Mutating a nanobody against a YCII-related domain protein

The target was a YCII-related domain-containing protein from Hyphomicrobiales, possibly a single domain of it. All structures and binding outcomes here were computed, not measured.

Target sequence: MPERSRFDMPHFLCKLRPPRTTFISDMTPDEVQLMRAHREYWTPRVETGAVVAMGPVADPAGGYGVAIIEAASEAALEAMQGADPVIAAGRGFAYENCRMLGIAVRPSQPLAPITSVSP

Starting nanobody: QVKLQESGGGLVQPGGSLRLSCASSVPIRSFFLIGWYRQAPGKQRELVAGIFIPRTTIYADSVKGRFTISRDDAKNTVFLQMNSLTTEDTAVYYCNAETFGRPPFSDYWGQGTQVTVSS

Folding the sequences together gives this model.
Amino acid sequence: MPERSRFDMPHFLCKLRPPRTTFISDMTPDEVQLMRAHREYWTPRVETGAVVAMGPVADPAGGYGVAIIEAASEAALEAMQGADPVIAAGRGFAYENCRMLGIAVRPSQPLAPITSVSP
Amino acid sequence: QVKLQESGGGLVQPGGSLRLSCASSVPIRSFFLIGWYRQAPGKQRELVAGIFIPRTTIYADSVKGRFTISRDDAKNTVFLQMNSLTTEDTAVYYCNAETFGRPPFSDYWGQGTQVTVSS
């Protein structure tokens, strides 16, 4: 039987480009709230491991978000990104994606189940 | 557990000043974003001022030029200096901080401190 390994599943380097290069330094309160919704959207996907890693990047030419995402295809990735509140709001954010040719990650530890059976 | 405790609220006449403090149980550098929200009766909670660590400040348009956010890393404390207060500034002010980690994105809220601007 075929065995699936982690490099059978495609990984993508994803850059979330904000609508302007000054975004980090001149974010409006509404944009701060939109970014909170964006982080909340991805939280369960980090917890399941679909998002390998993500975070904001302090680039002198303009800050942006980065993520490494596991998805079955580019189409599946784009569907997931299209549901991101920051994209759905239509405020000039855009993803730029590249399929990764390979990935090496540090050993992972199991996360606690989201629906803990405790008590 | 991260704990945030606000102080410095009170009653002040229009044109007056107050200084709010938010004491953190952990170093300020541990946060991605820390700042102040406010909520007036019957209104949605809104961001007033924030610091993206290490140093980028943001302000709501309604408070620019009147309010100043700052920090004292040695005291694990963030401040909001509020000058030229008007009755429109009456609200409960909340300290909020956000972290990256496990869980991947967490936020913490203080209990709030009342600011009342009244003749």

Numbering runs sequentially along each chain, without an antibody scheme. The nanobody lay along a target helix. Its Tyr37 hydrogen-bonded to target Gln33, Leu47 and Ile58 touched target Val32, and Phe32 rested against target Arg39 and Pro56. In CDR3, Glu98 formed salt bridges with target Arg36 and Arg39, and Asp107 with Arg36, while Pro104 and Phe105 covered the area around target Thr43. Each step mutated the best nanobody so far, called the parent.

1. Mutating threonine 57 to serine and proline 104 to lysine weakened predicted binding. Pro104, in CDR3, had packed against target Thr43, Val46 and Glu47. Lysine kept Thr43 and formed a salt bridge with Glu47, but left Val46, and the pose shifted. Ser57, in CDR2, lost a faint contact with target Ser25. The new charge pair may not have repaid the lost packing.

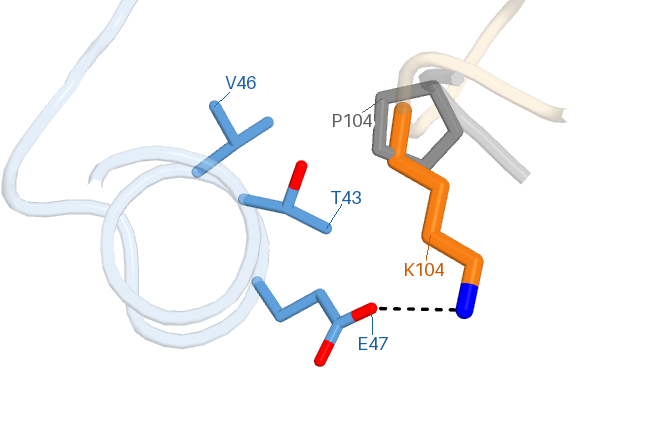
Proline 104 to lysine near target Thr43, Val46 and Glu47, with the old side chain gray, the new one orange and target residues blue. The close-ups each come from a single predicted structure, whose polar contacts are dashed; a bond that most other predictions lack is treated as absent in the text.

2. Isoleucine 58 to valine, with phenylalanine 105 to alanine, gave a predicted gain. Val58, in CDR2, touched target Pro29 as well as Val32. Ala105 gave up most of the ring's packing on target Arg39, Thr43 and Met54, but the nanobody's Phe100 now reached Met54 and Gly55, and its Phe52 reached Val32. Removing bulk may have let neighboring rings settle closer. This variant became the parent.

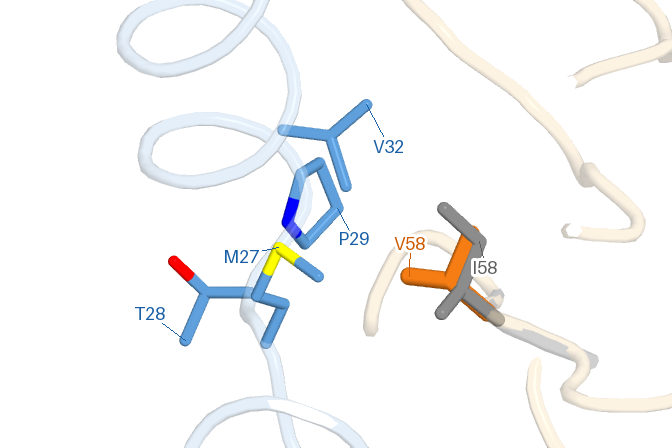
Isoleucine 58 to valine near target Pro29 and Val32, with the old binder laid onto the new pose.

3. Changing proline 103 to tyrosine and proline 104 to methionine was predicted to weaken binding greatly. Pro103 had grazed target Glu47, and Pro104 had sat on Thr43 and Val46. The variant could not be placed reliably. Proline restricts the backbone, so replacing both may have loosened CDR3.

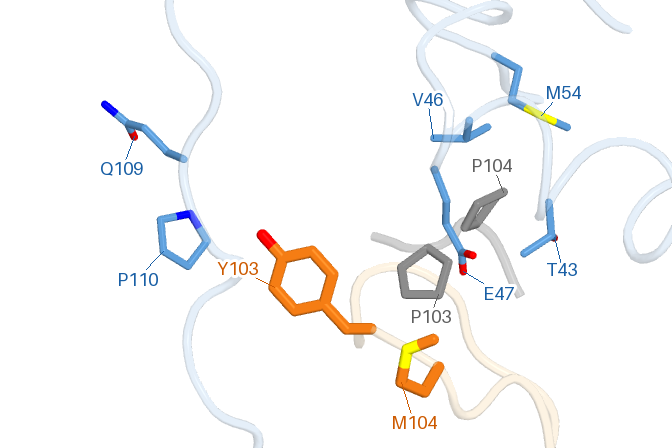
Proline 103 to tyrosine and proline 104 to methionine, laid onto the parent's pose near target Thr43, Val46 and Glu47.

4. With glutamate 98 to valine and proline 104 to glutamine, predicted binding was far weaker. No dependable pose emerged. Valine could not replace the glutamate's salt bridges to target Arg36 and Arg39, and glutamine brought a flexible polar chain to the proline's spot on Thr43 and Val46. Either could have been responsible.

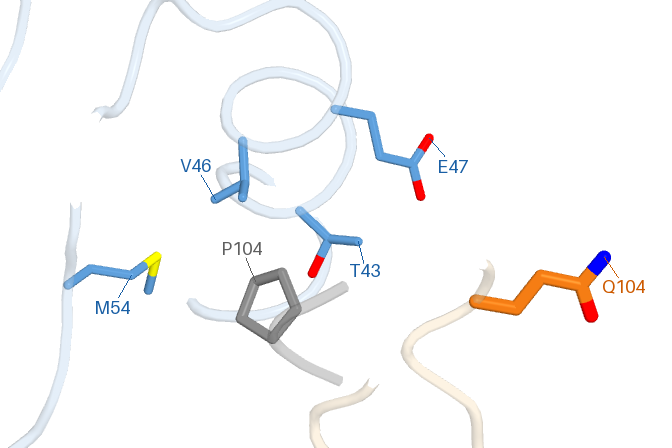
Proline 104 to glutamine, laid onto the parent's pose near target Thr43, Val46 and Glu47.

5. Phenylalanine 32 to valine and glycine 101 to asparagine produced a large predicted loss. The CDR1 ring had spanned target Arg39 and Pro56, whereas valine only brushed Arg39, probably being too short to fill the space. In CDR3, position 101 merely traded a faint contact with target Leu111 for one with Thr43.

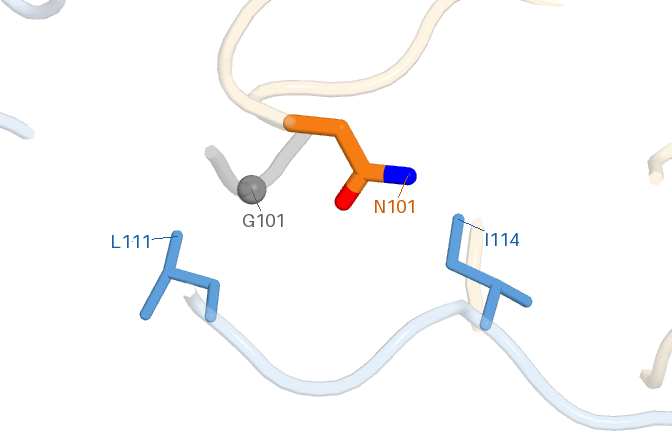
Glycine 101 to asparagine near target Leu111 and Ile114.

6. Valine 26 to threonine, paired with phenylalanine 32 to tyrosine, was predicted to weaken binding. Both mutations placed a hydroxyl in CDR1. Thr26 kept target Ile114 but lost Thr115, and Tyr32 kept target Arg39 but lost Pro56. Added polarity may have suited these packing sites poorly.

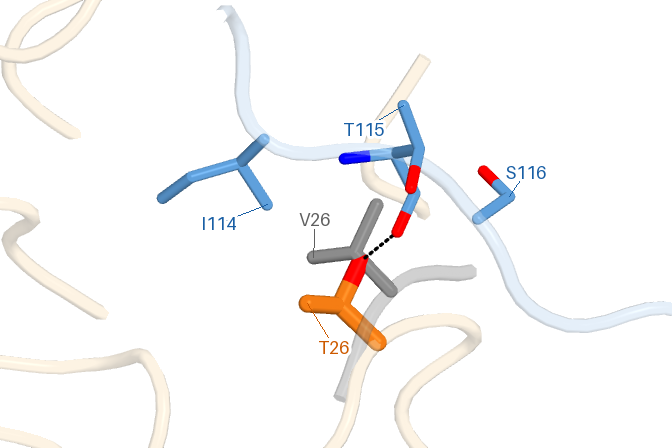
Valine 26 to threonine near target Ile114, Thr115 and Ser116.

7. Predicted binding fell steeply with leucine 33 to arginine and threonine 56 to proline. The complex had no trustworthy arrangement. Leu33, in CDR1, had lain near target Val32, Arg36 and Arg39, where another positive charge would plausibly be repelled. Proline may also have distorted CDR2, where Thr56 had met target Ser25.

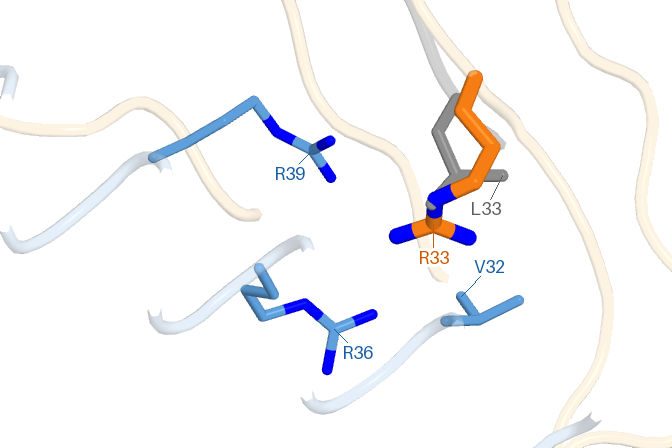
Leucine 33 to arginine near target Val32, Arg36 and Arg39.

8. After mutating valine 26 to isoleucine and leucine 33 to phenylalanine, predicted binding was stronger. Val26 had packed against target Ile114 and Thr115, while isoleucine only skimmed Thr115, Ser116 and Val117. Phe33 made no lasting target contact, where leucine had made faint ones. These contacts did not explain the gain. Both mutations were carried forward in the new parent.

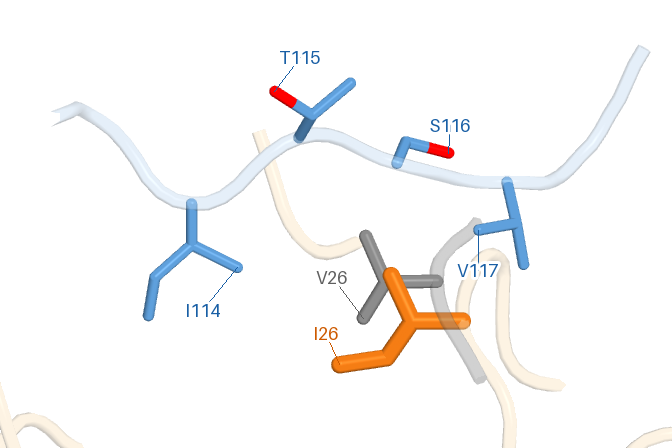
Valine 26 to isoleucine beside target Ile114 through Val117.

9. Phenylalanine 32 to tyrosine, this time with alanine 105 to serine, brought a predicted loss. As in step 6, tyrosine held target Arg39 but not Pro56, suggesting that the plain ring fitted better. Ser105 added only a glancing contact with target Glu40, and the neighboring Pro104 came away from target Glu47.

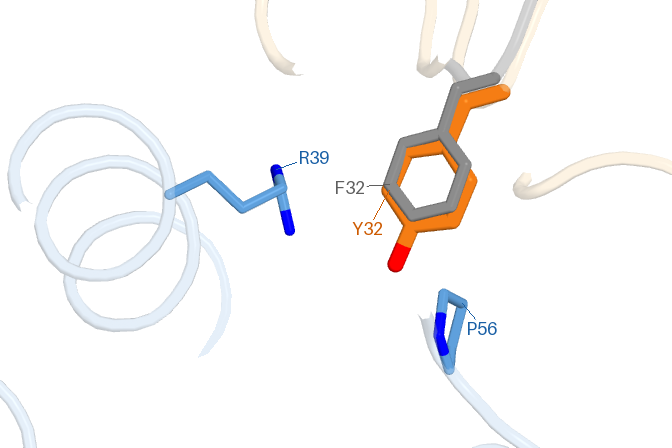
Phenylalanine 32 to tyrosine near target Arg39 and Pro56.

10. Isoleucine 34 to valine and glutamate 98 to aspartate made predicted binding much weaker. Position 34 had no stable target contact either way. In this parent Glu98 paired with target Arg39, and aspartate paired with Arg36 too. However, the nanobody's Phe32 lost Arg39 and its Phe100 lost target Met54. The shorter acid may have kept its charge pairing at the expense of nearby packing.

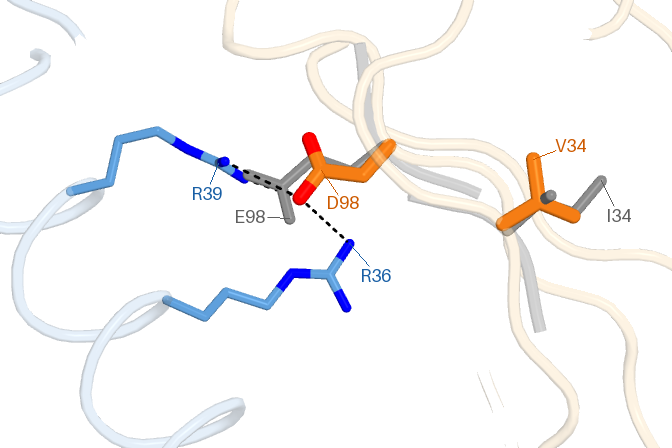
Glutamate 98 to aspartate and isoleucine 34 to valine, with target Arg36 and Arg39.

11. A large predicted loss followed proline 104 to glycine and serine 106 to tyrosine. The binding pose became uncertain. Glycine removed the ring that had lain on target Thr43, Val46 and Glu47 and probably made CDR3 more flexible, while tyrosine added bulk at a position that had not engaged the target.

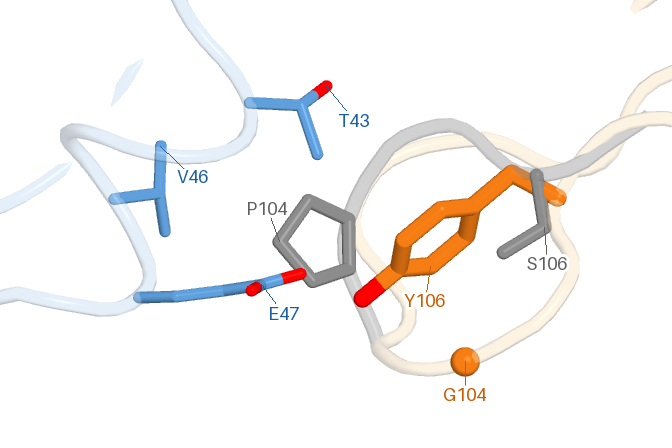
Proline 104 to glycine and serine 106 to tyrosine, laid onto the parent's pose near target Thr43, Val46 and Glu47.

12. Threonine 56 to serine, with glutamate 98 to aspartate, was predicted to weaken binding sharply. Ser56 only grazed target Ile24 and Ser25, where threonine had packed on Ser25. Asp98 retained the salt bridge to target Arg39, but the pose moved and the nanobody's Pro104 left Thr43 and Val46. Preserving the charge was apparently not enough.

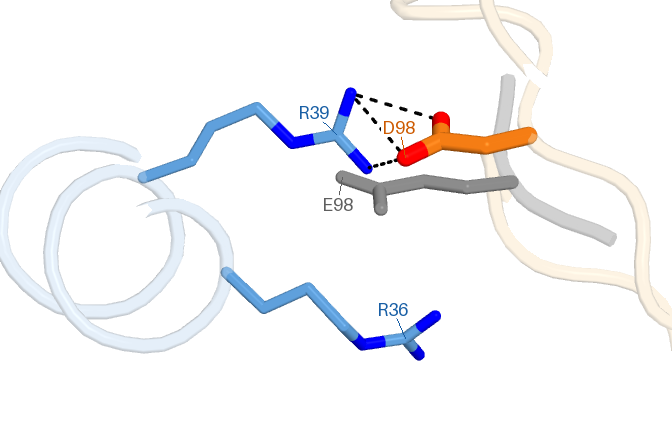
Glutamate 98 to aspartate near target Arg36 and Arg39.

13. Combining glutamate 98 to aspartate with proline 104 to methionine left predicted binding far weaker. The salt bridge to target Arg39 again survived. Methionine touched target Glu47 but missed Thr43 and Val46, so a longer hydrophobic chain did not reproduce the compact ring's fit.

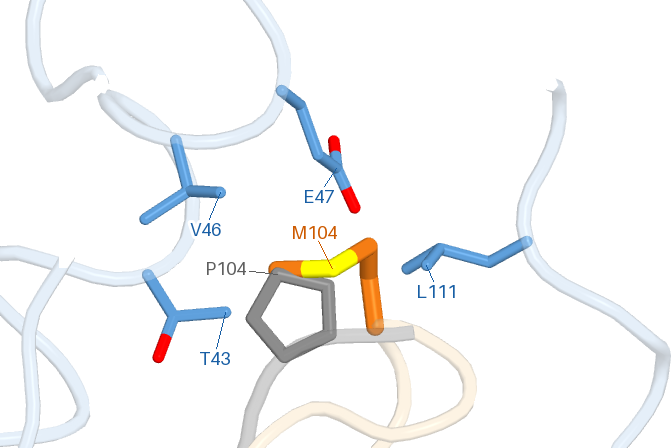
Proline 104 to methionine near target Thr43, Val46, Glu47 and Leu111.

14. Tyrosine 59 to arginine and proline 103 to serine caused a large predicted loss. Position 59, in CDR2, swapped a faint contact with target Pro29 for one with Ser25. Ser103 hydrogen-bonded to target Glu47, abandoning the proline's packing on Leu111 and Ile114. The pose shifted, pulling framework Tyr37 off target Gln33 and framework Leu47 off Pro29, which probably outweighed the new bonds.

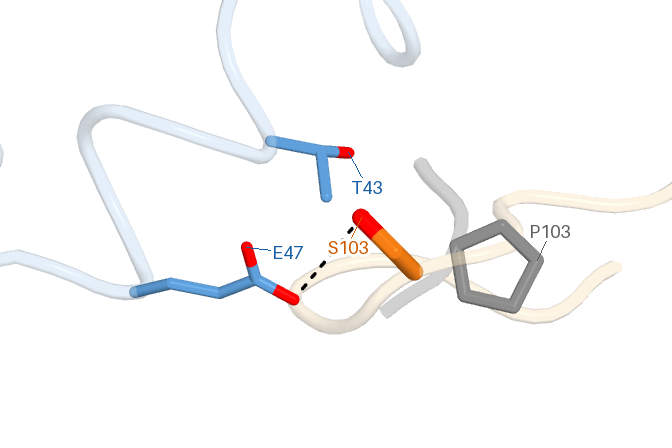
Proline 103 to serine near target Thr43 and Glu47, with the old binder laid onto the new pose.

15. With proline 27 to serine and proline 104 to leucine, predicted binding dropped heavily. Ser27, in CDR1, loosened the proline's contact with target Val117. Leu104 kept target Val46 and Glu47 but exchanged Thr43 for Leu111, and the nanobody's Phe32 lost target Pro56. Since leucine still packed, lost rigidity in either loop may have mattered.

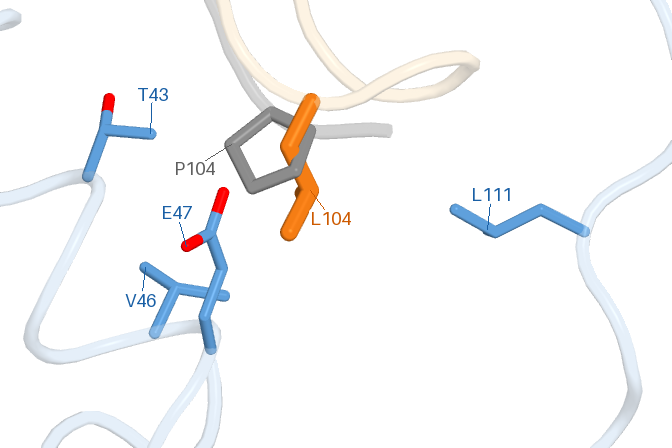
Proline 104 to leucine near target Thr43, Val46, Glu47 and Leu111.

16. Glutamate 98 to aspartate, together with proline 104 to tyrosine, was predicted to weaken binding greatly. Asp98 still paired with target Arg39, but Tyr104 lost Thr43 and Val46 and scarcely reached Glu47. The large ring seemed unable to sit where proline had.

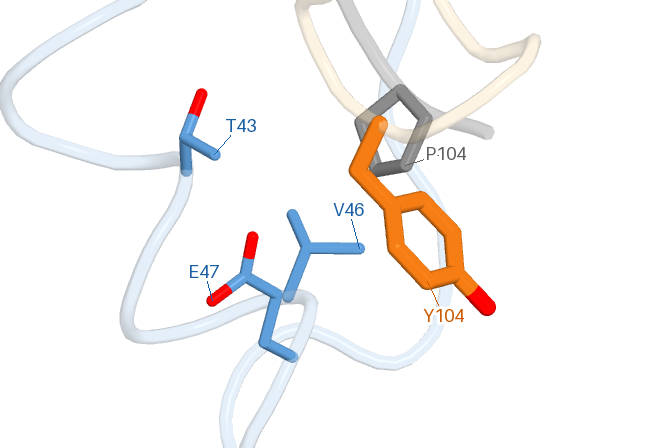
Proline 104 to tyrosine near target Thr43, Val46 and Glu47.

The best design came from step 8 and carried valine 26 to isoleucine, leucine 33 to phenylalanine, isoleucine 58 to valine and phenylalanine 105 to alanine. Its interface was modelled with confidence, and its predicted binding was far stronger than that of the starting design.

Final nanobody: QVKLQESGGGLVQPGGSLRLSCASSIPIRSFFFIGWYRQAPGKQRELVAGIFIPRTTVYADSVKGRFTISRDDAKNTVFLQMNSLTTEDTAVYYCNAETFGRPPASDYWGQGTQVTVSS

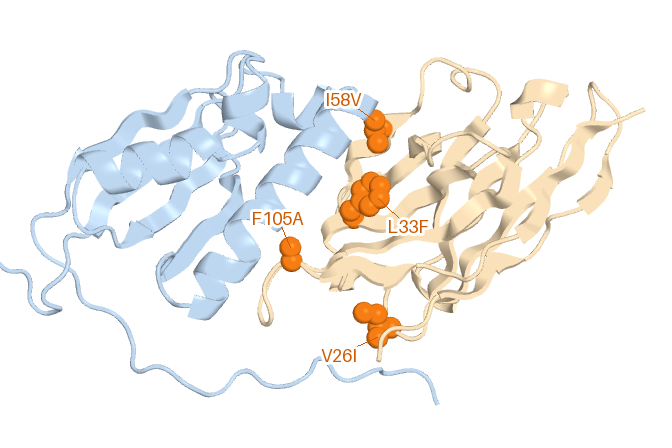
The final complex, with the target pale blue, the nanobody pale orange and side chains that differ from the start as orange spheres.

Mutations always came in pairs, so single-position preferences remain inferences. The predictions favored acidic nanobody residues facing the target's arginines, with Glu98 at Arg39 and Asp107 at Arg36, supported by hydrogen bonds from Asn96 to Arg36 and Tyr37 to Gln33. They favored Phe32 and Phe100 around target Arg39 and Pro56, and hydrophobic Leu47, Phe52 and Val58 around target Val32, with a small residue at nanobody position 105. They also favored rigid prolines: Pro104 on target Thr43, Val46 and Glu47, Pro103 on Leu111 and Ile114, and Pro27 on Val117.

The predictions argued against replacing those prolines, shortening or neutralizing Glu98, shrinking Phe32 or giving it a hydroxyl, and placing positive charge near the target's arginines. New salt bridges and hydrogen bonds were not enough when existing packing was lost.